The target is a bacterial protein containing a DUF1805 domain. Its binding site comprises a strand near the N terminus and an adjoining, largely hydrophobic surface with charged residues at one side.

Target sequence: MACDAYEIPTPNASLLAIRAGSGMLACGYLKIETAEKLGDALAIVTGVGDFEQMLEKPVAAASSAAAALGVRVGMSGREALICMK

Starting minibinder, 81 residues: EPNEIPIIVKRMELDGGATTYRLTIDEDGDYTLEVLVPYEPEEDDSVVEEFLSFLAQFSHIPIARDIREKAYRRFMERRRQ

Co-folded model of the target and the binder:
């Protein structure tokens, strides 16, 4: 499964995101409400500073489209990306 | 750092290797793409195009919007050459 991952430095942190298929695993800079309005599959992890932490940390929130693909709060970011491939 | 934004881009397989790039964008939107860790390097235009497509989804985040506006113009100019 091919993924694109991005790390963009912000003044106080980094914007971290990993795209898999039509779904995305992202840090807390993104909002679930926006993904719900657009029908996008989005899973949020918090407290992450690099891509490895993104894959290890538990999903804190998931959009309805992500949940329909099998994403559940509490699973690892890696497991969530596999669901959304 | 005040004049340039270093972005890390990985094109990866979850169970495999990854090509790691550094995409650096300055205040004028000029950019360079450097391969840091080769695995299956792709054409520069493909990597940059996917990044700009990614940023388009985050226009509510000022830094993402600003970066895209600058770099998109430059990307299109280079493609015409």

The binder's first strand pairs with the target through backbone hydrogen bonds to Cys3, Ala5 and Glu7, while its first helix lies across the target's Tyr6, Ile8, Ala17, Met24 and Leu30. All structures and binding effects described here are computational predictions, with no experimental measurements behind them. Each mutant is made from and compared with the baseline, the best design so far.

## Ile5 to serine

Binder isoleucine 5, in the first strand, rests against target Pro9. Mutating it to serine is predicted to impair binding, so the starting design remains the baseline. The mutant has no reliable pose, but a small polar side chain probably covers the proline ring less well.

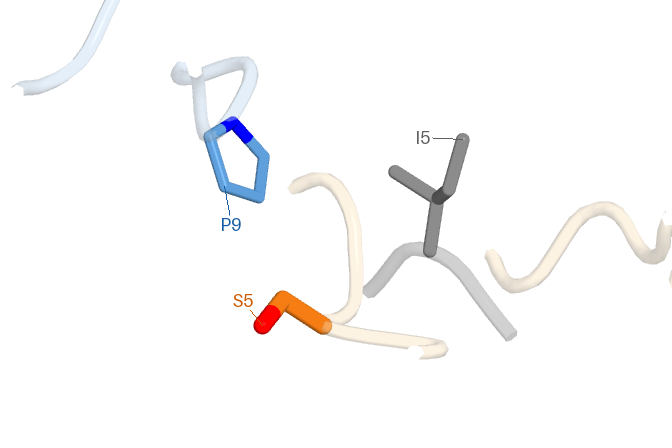
Isoleucine 5 to serine beside target Pro9, with the old side chain gray, the new one orange and the target blue. In every panel, a dashed line is a polar contact in that particular model; only those that persist from model to model count as bonds in the text.

## Lys10 to tryptophan

Binder lysine 10 makes a backbone hydrogen bond with target Ala5 and lies against target Phe51. With tryptophan here, the mutant ranks far lower and is set aside. Its placement is uncertain, though a rigid indole may not fit where the flexible lysine does.

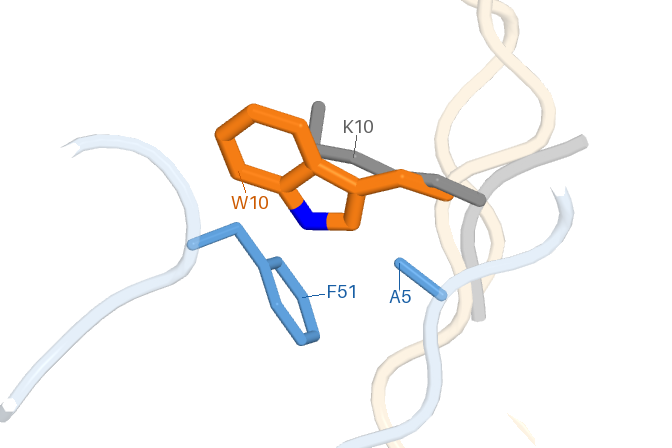
Lysine 10 to tryptophan, with target Ala5 and Phe51.

## Pro6 to valine

The mutation of proline 6 to valine alters another binder residue touching target Pro9. The result is a poorer predicted binder, and proline stays. No dependable complex emerges; one possibility is that proline's restricted backbone helps position this end of the strand.

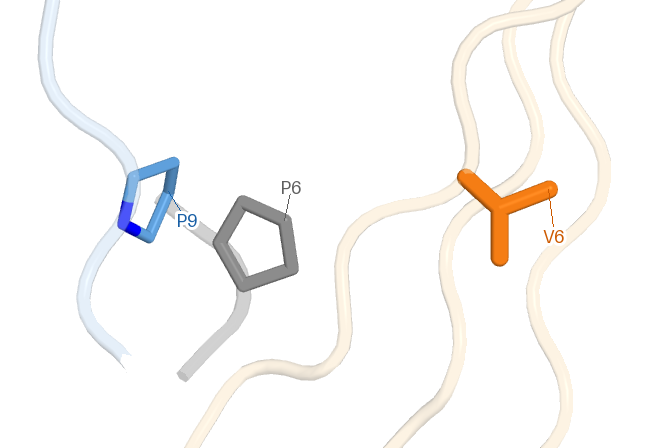
Proline 6 to valine near target Pro9, overlaid on the baseline pose.

## Ile8 to phenylalanine

Binder isoleucine 8 pairs with target Glu7, backbone to backbone. Changing it to phenylalanine is predicted to impair binding severely, and the mutation is dropped. The new contacts cannot be assigned. Since both residues can make the same backbone bond, the cost may lie in the ring's bulk or in losing a β-branched residue that favors strands.

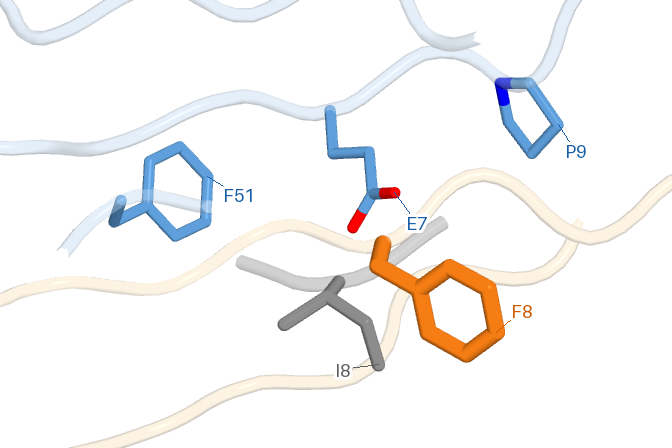
Isoleucine 8 to phenylalanine, with target Glu7, Pro9 and Phe51.

## Ile7 to histidine

Isoleucine 7 to histidine replaces a binder side chain that nestles against target Ile8. This mutant ranks far worse, leaving the baseline unchanged. Although its geometry is unresolved, a polar imidazole is plausibly a poor partner for the target's aliphatic side chain.

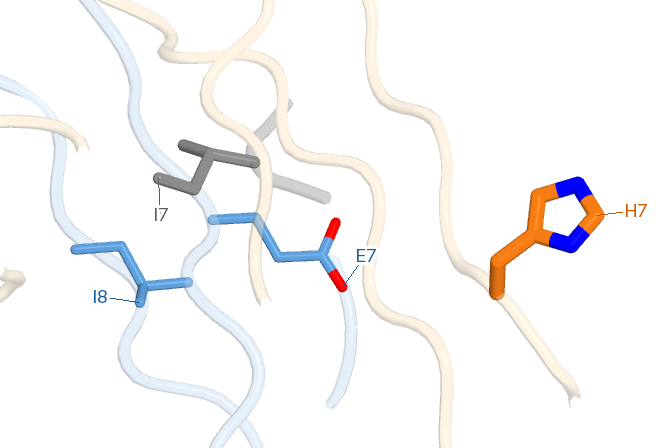
Isoleucine 7 to histidine on the baseline pose, beside target Glu7 and Ile8.

## Arg11 to tyrosine

Binder arginine 11 lies along target Asp4 and forms a salt bridge with it. Tyrosine in its place gives a much poorer predicted binder, so arginine is retained. There is no trustworthy model of the new interface, but a neutral phenol cannot form the salt bridge, which likely accounts for part of the loss.

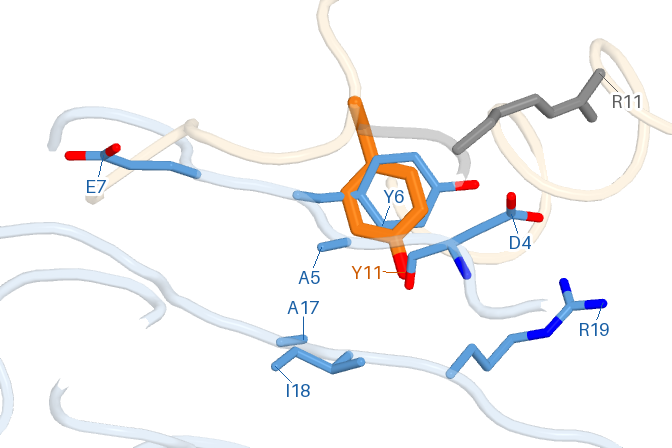
Arginine 11 to tyrosine on the baseline pose, with target residues including Asp4, Tyr6 and Arg19.

## Leu55 to aspartate

In the binder's first helix, leucine 55 only grazes target Ile8. Its mutation to aspartate ranks far lower and is not kept. The mutant cannot be placed with confidence, and so slight a contact hardly explains the effect. A carboxylate near hydrophobic groups may disturb the interface or the binder's own fold.

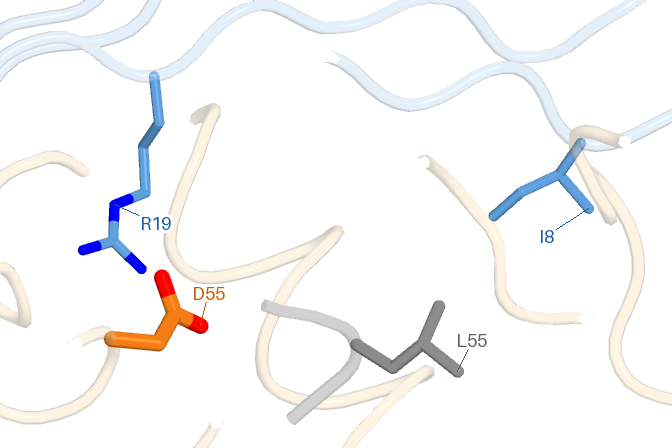
Leucine 55 to aspartate, superimposed on the baseline pose near target Ile8 and Arg19.

## Phe51 to histidine

The binder's phenylalanine 51, on the same helix, contacts target Tyr6 and Ile8. Substituting histidine is predicted to impair binding greatly, and phenylalanine stays. The modelled arrangement is unreliable. Histidine is also aromatic, so the result suggests that the size and hydrophobicity of the ring matter here.

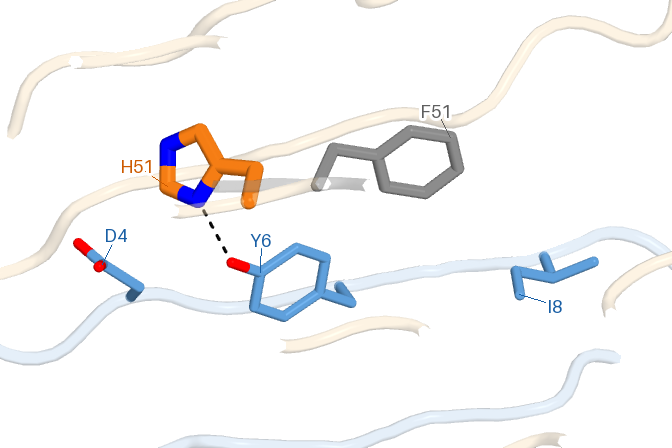
Phenylalanine 51 to histidine, with target Asp4, Tyr6 and Ile8.

## Lys10 to tyrosine

Lysine 10 to tyrosine returns to the binder position that pairs with target Ala5 and touches target Phe51. The mutant ranks far worse and is discarded. As with tryptophan, no clear binding mode appears. Together the two results suggest that this position suits a slender, flexible side chain, although both mutations also remove a positive charge.

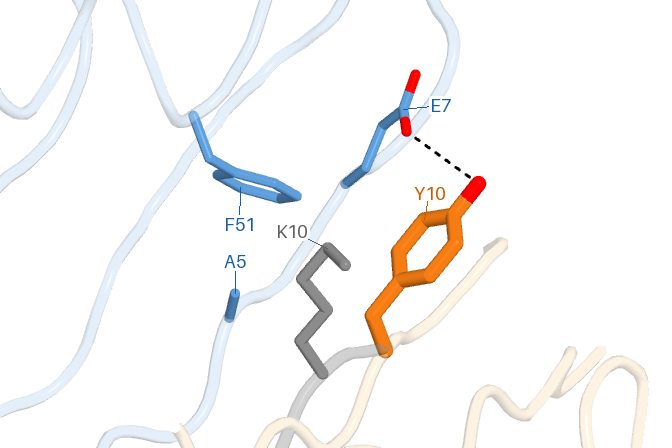
Lysine 10 to tyrosine, with target Ala5, Glu7 and Phe51.

## Glu13 to alanine

Binder glutamate 13 makes only glancing contact with target Met1 and Ala2. With alanine here, the design ranks about the same, and the baseline stands. Alanine brushes the same residues. Elsewhere, binder Glu50 gains a hydrogen bond to target Tyr6 involving the backbone, and binder Leu14 loses contact with target Leu81. The side chain at position 13 appears to contribute little.

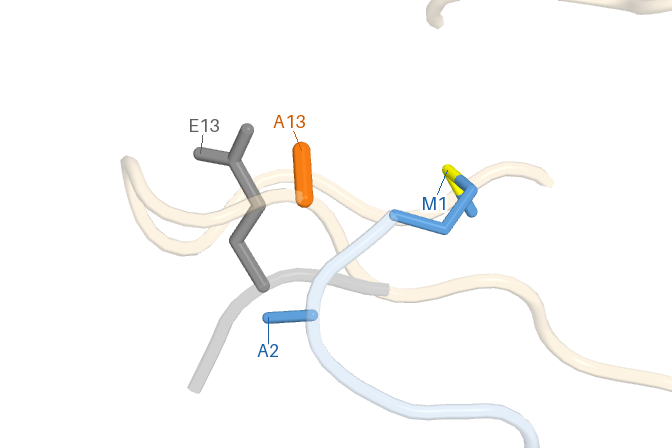
Glutamate 13 to alanine, with target Met1 and Ala2.

## Met12 to arginine

Binder methionine 12 forms a backbone hydrogen bond with target Cys3 and fits against both Cys3 and Ile18. Mutation to arginine yields a poorer predicted binder, so methionine remains. Where arginine would settle is unclear, but its charged tip probably suits this nonpolar patch less well than a thioether does.

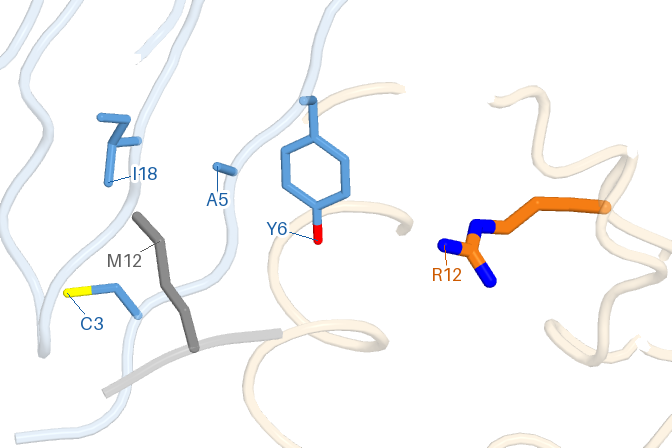
Methionine 12 to arginine on the baseline pose, with target Cys3, Ala5, Tyr6 and Ile18.

## Ile5 to glutamate

Isoleucine 5 to glutamate again changes a binder contact with target Pro9. This mutant ranks far lower and is not carried forward. Like the serine mutant, it lacks a well-defined pose. Both results fit a preference for nonpolar contact with the proline, and a charge may add a further cost of shedding water.

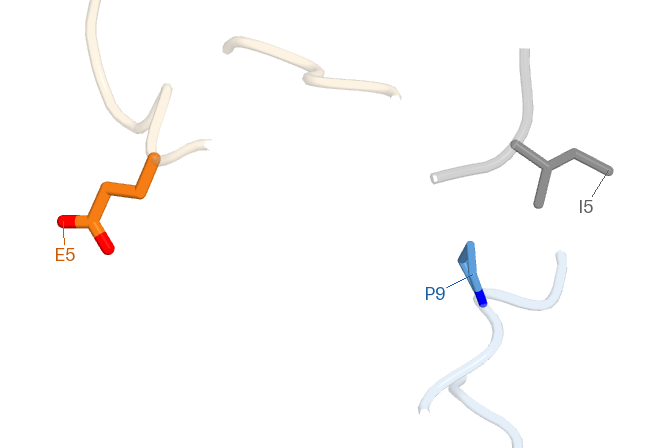
Isoleucine 5 to glutamate beside target Pro9, overlaid on the baseline pose.

## Glu50 to arginine

Glutamate 50 to arginine reverses a charge on the binder's first helix. The glutamate forms a salt bridge with target Arg19 but also sits close to the negatively charged target Asp4. The mutation is predicted to improve binding greatly, and this mutant becomes the baseline.

Arg50 lies against target Asp4 and forms a salt bridge with it. The likely explanation is that repulsion has become attraction, outweighing the loss of the bridge to Arg19. A charged residue is therefore best judged against all its neighbors, even when it already has a partner.

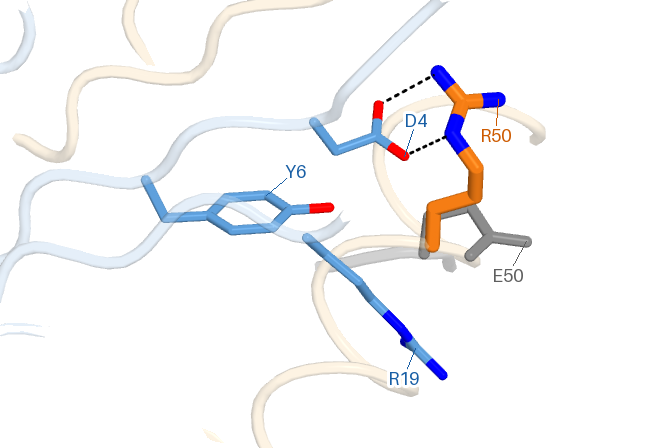
Glutamate 50 to arginine, with target Asp4, Tyr6 and Arg19.

## Glu13 to arginine

On the baseline carrying Arg50, glutamate 13 to arginine reverses the charge of the binder residue that skims target Met1 and Ala2. Predicted binding is essentially unchanged, and glutamate is kept. Arginine touches the same pair just as lightly. With negative, neutral and positive residues faring alike, this side chain seems peripheral to the interface.

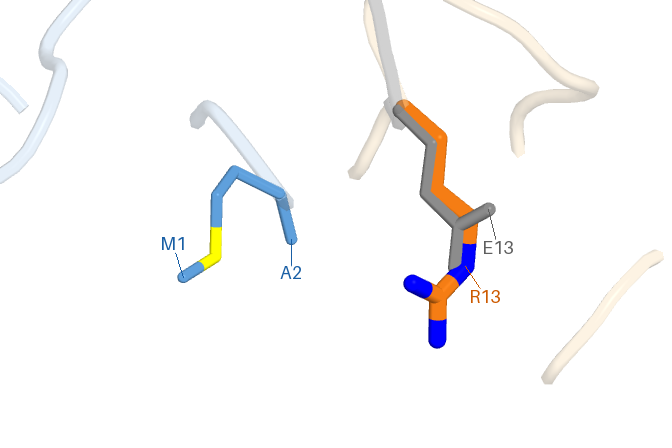
Glutamate 13 to arginine, with target Met1 and Ala2.

## Phe58 to leucine

Binder phenylalanine 58, in the first helix, rests on target Met24 and Leu30. With leucine in its place the design ranks higher, and Leu58 joins Arg50 in the baseline.

Leucine contacts target Leu15 and Leu30, while binder His60 gains a contact with target Thr34. The smaller, branched side chain may fit this hydrophobic surface more comfortably and let the following loop approach the target.

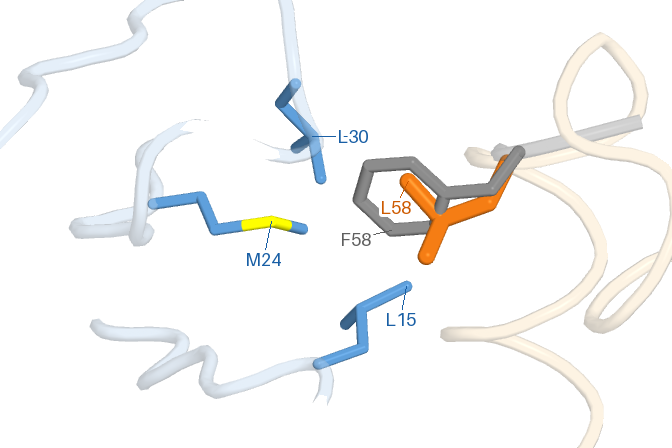
Phenylalanine 58 to leucine, with target Leu15, Met24 and Leu30.

## Glu1 to serine

Glutamate 1, at the binder's N terminus, has no persistent contact with the target. Mutating it to serine gives a better predicted binder, which becomes the baseline. Serine makes no lasting contact either, although binder Leu58 now also reaches target Met24. The contacts do not explain how this distant mutation helps.

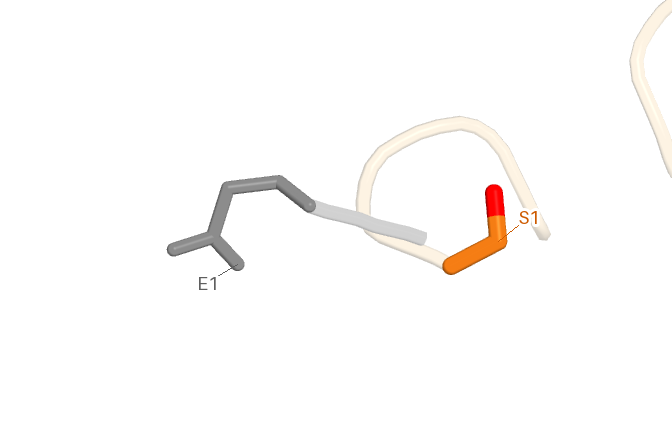
Glutamate 1 to serine, with the old binder overlaid on the new pose and no target residue close enough to draw.

## Leu14 to arginine

Binder leucine 14, in the loop after the first strand, makes a backbone hydrogen bond with target Met1 and sits against target Met1, Cys3 and Leu81. Its mutation to arginine is predicted to impair binding sharply, so leucine stays. The mutant's contacts are uncertain, but placing a charge among these nonpolar side chains is probably costly, much as at position 12.

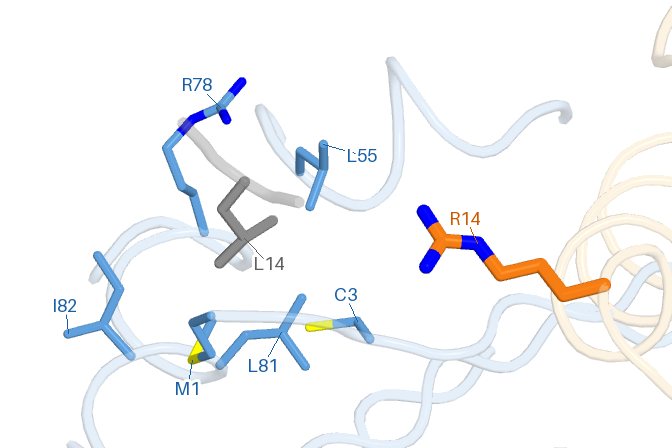
Leucine 14 to arginine on the baseline pose, with target residues including Met1, Cys3, Arg78 and Leu81.

## The resulting design

The best design overall carries glutamate 50 to arginine, phenylalanine 58 to leucine and glutamate 1 to serine. It ranks far higher than the starting design, and its interface is modelled with confidence.

Final sequence: SPNEIPIIVKRMELDGGATTYRLTIDEDGDYTLEVLVPYEPEEDDSVVERFLSFLAQLSHIPIARDIREKAYRRFMERRRQ

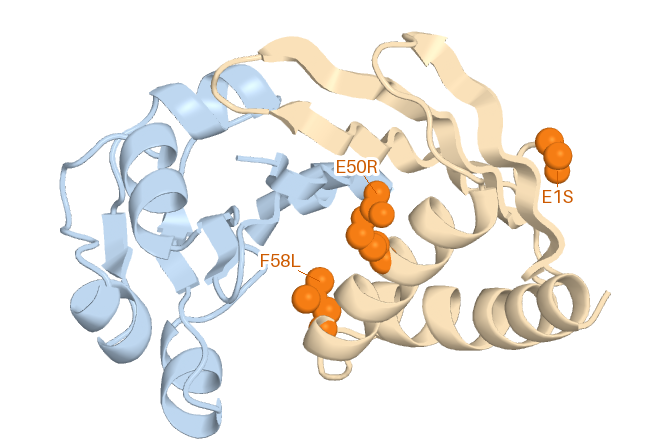
The whole final complex, with the target pale blue, the binder pale orange and the side chains that differ from the start as orange spheres.

The predictions favor a binder strand whose residues 8, 10 and 12 pair with the target's backbone, with residue 14 extending the pairing. Along this stretch they prefer nonpolar side chains: Ile5 and Pro6 against target Pro9, Ile7 against target Ile8, and Met12 and Leu14 around target Cys3. Isoleucine at binder position 8 and lysine at 10 are favored over the aromatic replacements tried, whereas position 13 tolerates varied chemistry.

On the binder's helix, the predictions favor a hydrophobic face, with phenylalanine at 51 and leucine at 55 and 58. Binder Phe54 also lies in this interface, and Ser53 and Gln57 hydrogen-bond to target Arg19, though no mutant tests these positions. Near target Asp4 the preference is for positive charge, supplied by binder Arg11 and Arg50.

The features to avoid, by these predictions, are negative charge beside target Asp4, bulky rings at binder positions 8, 10 and 11, and polar or charged replacements for the hydrophobic residues at binder positions 5, 7, 12, 14, 51 and 55.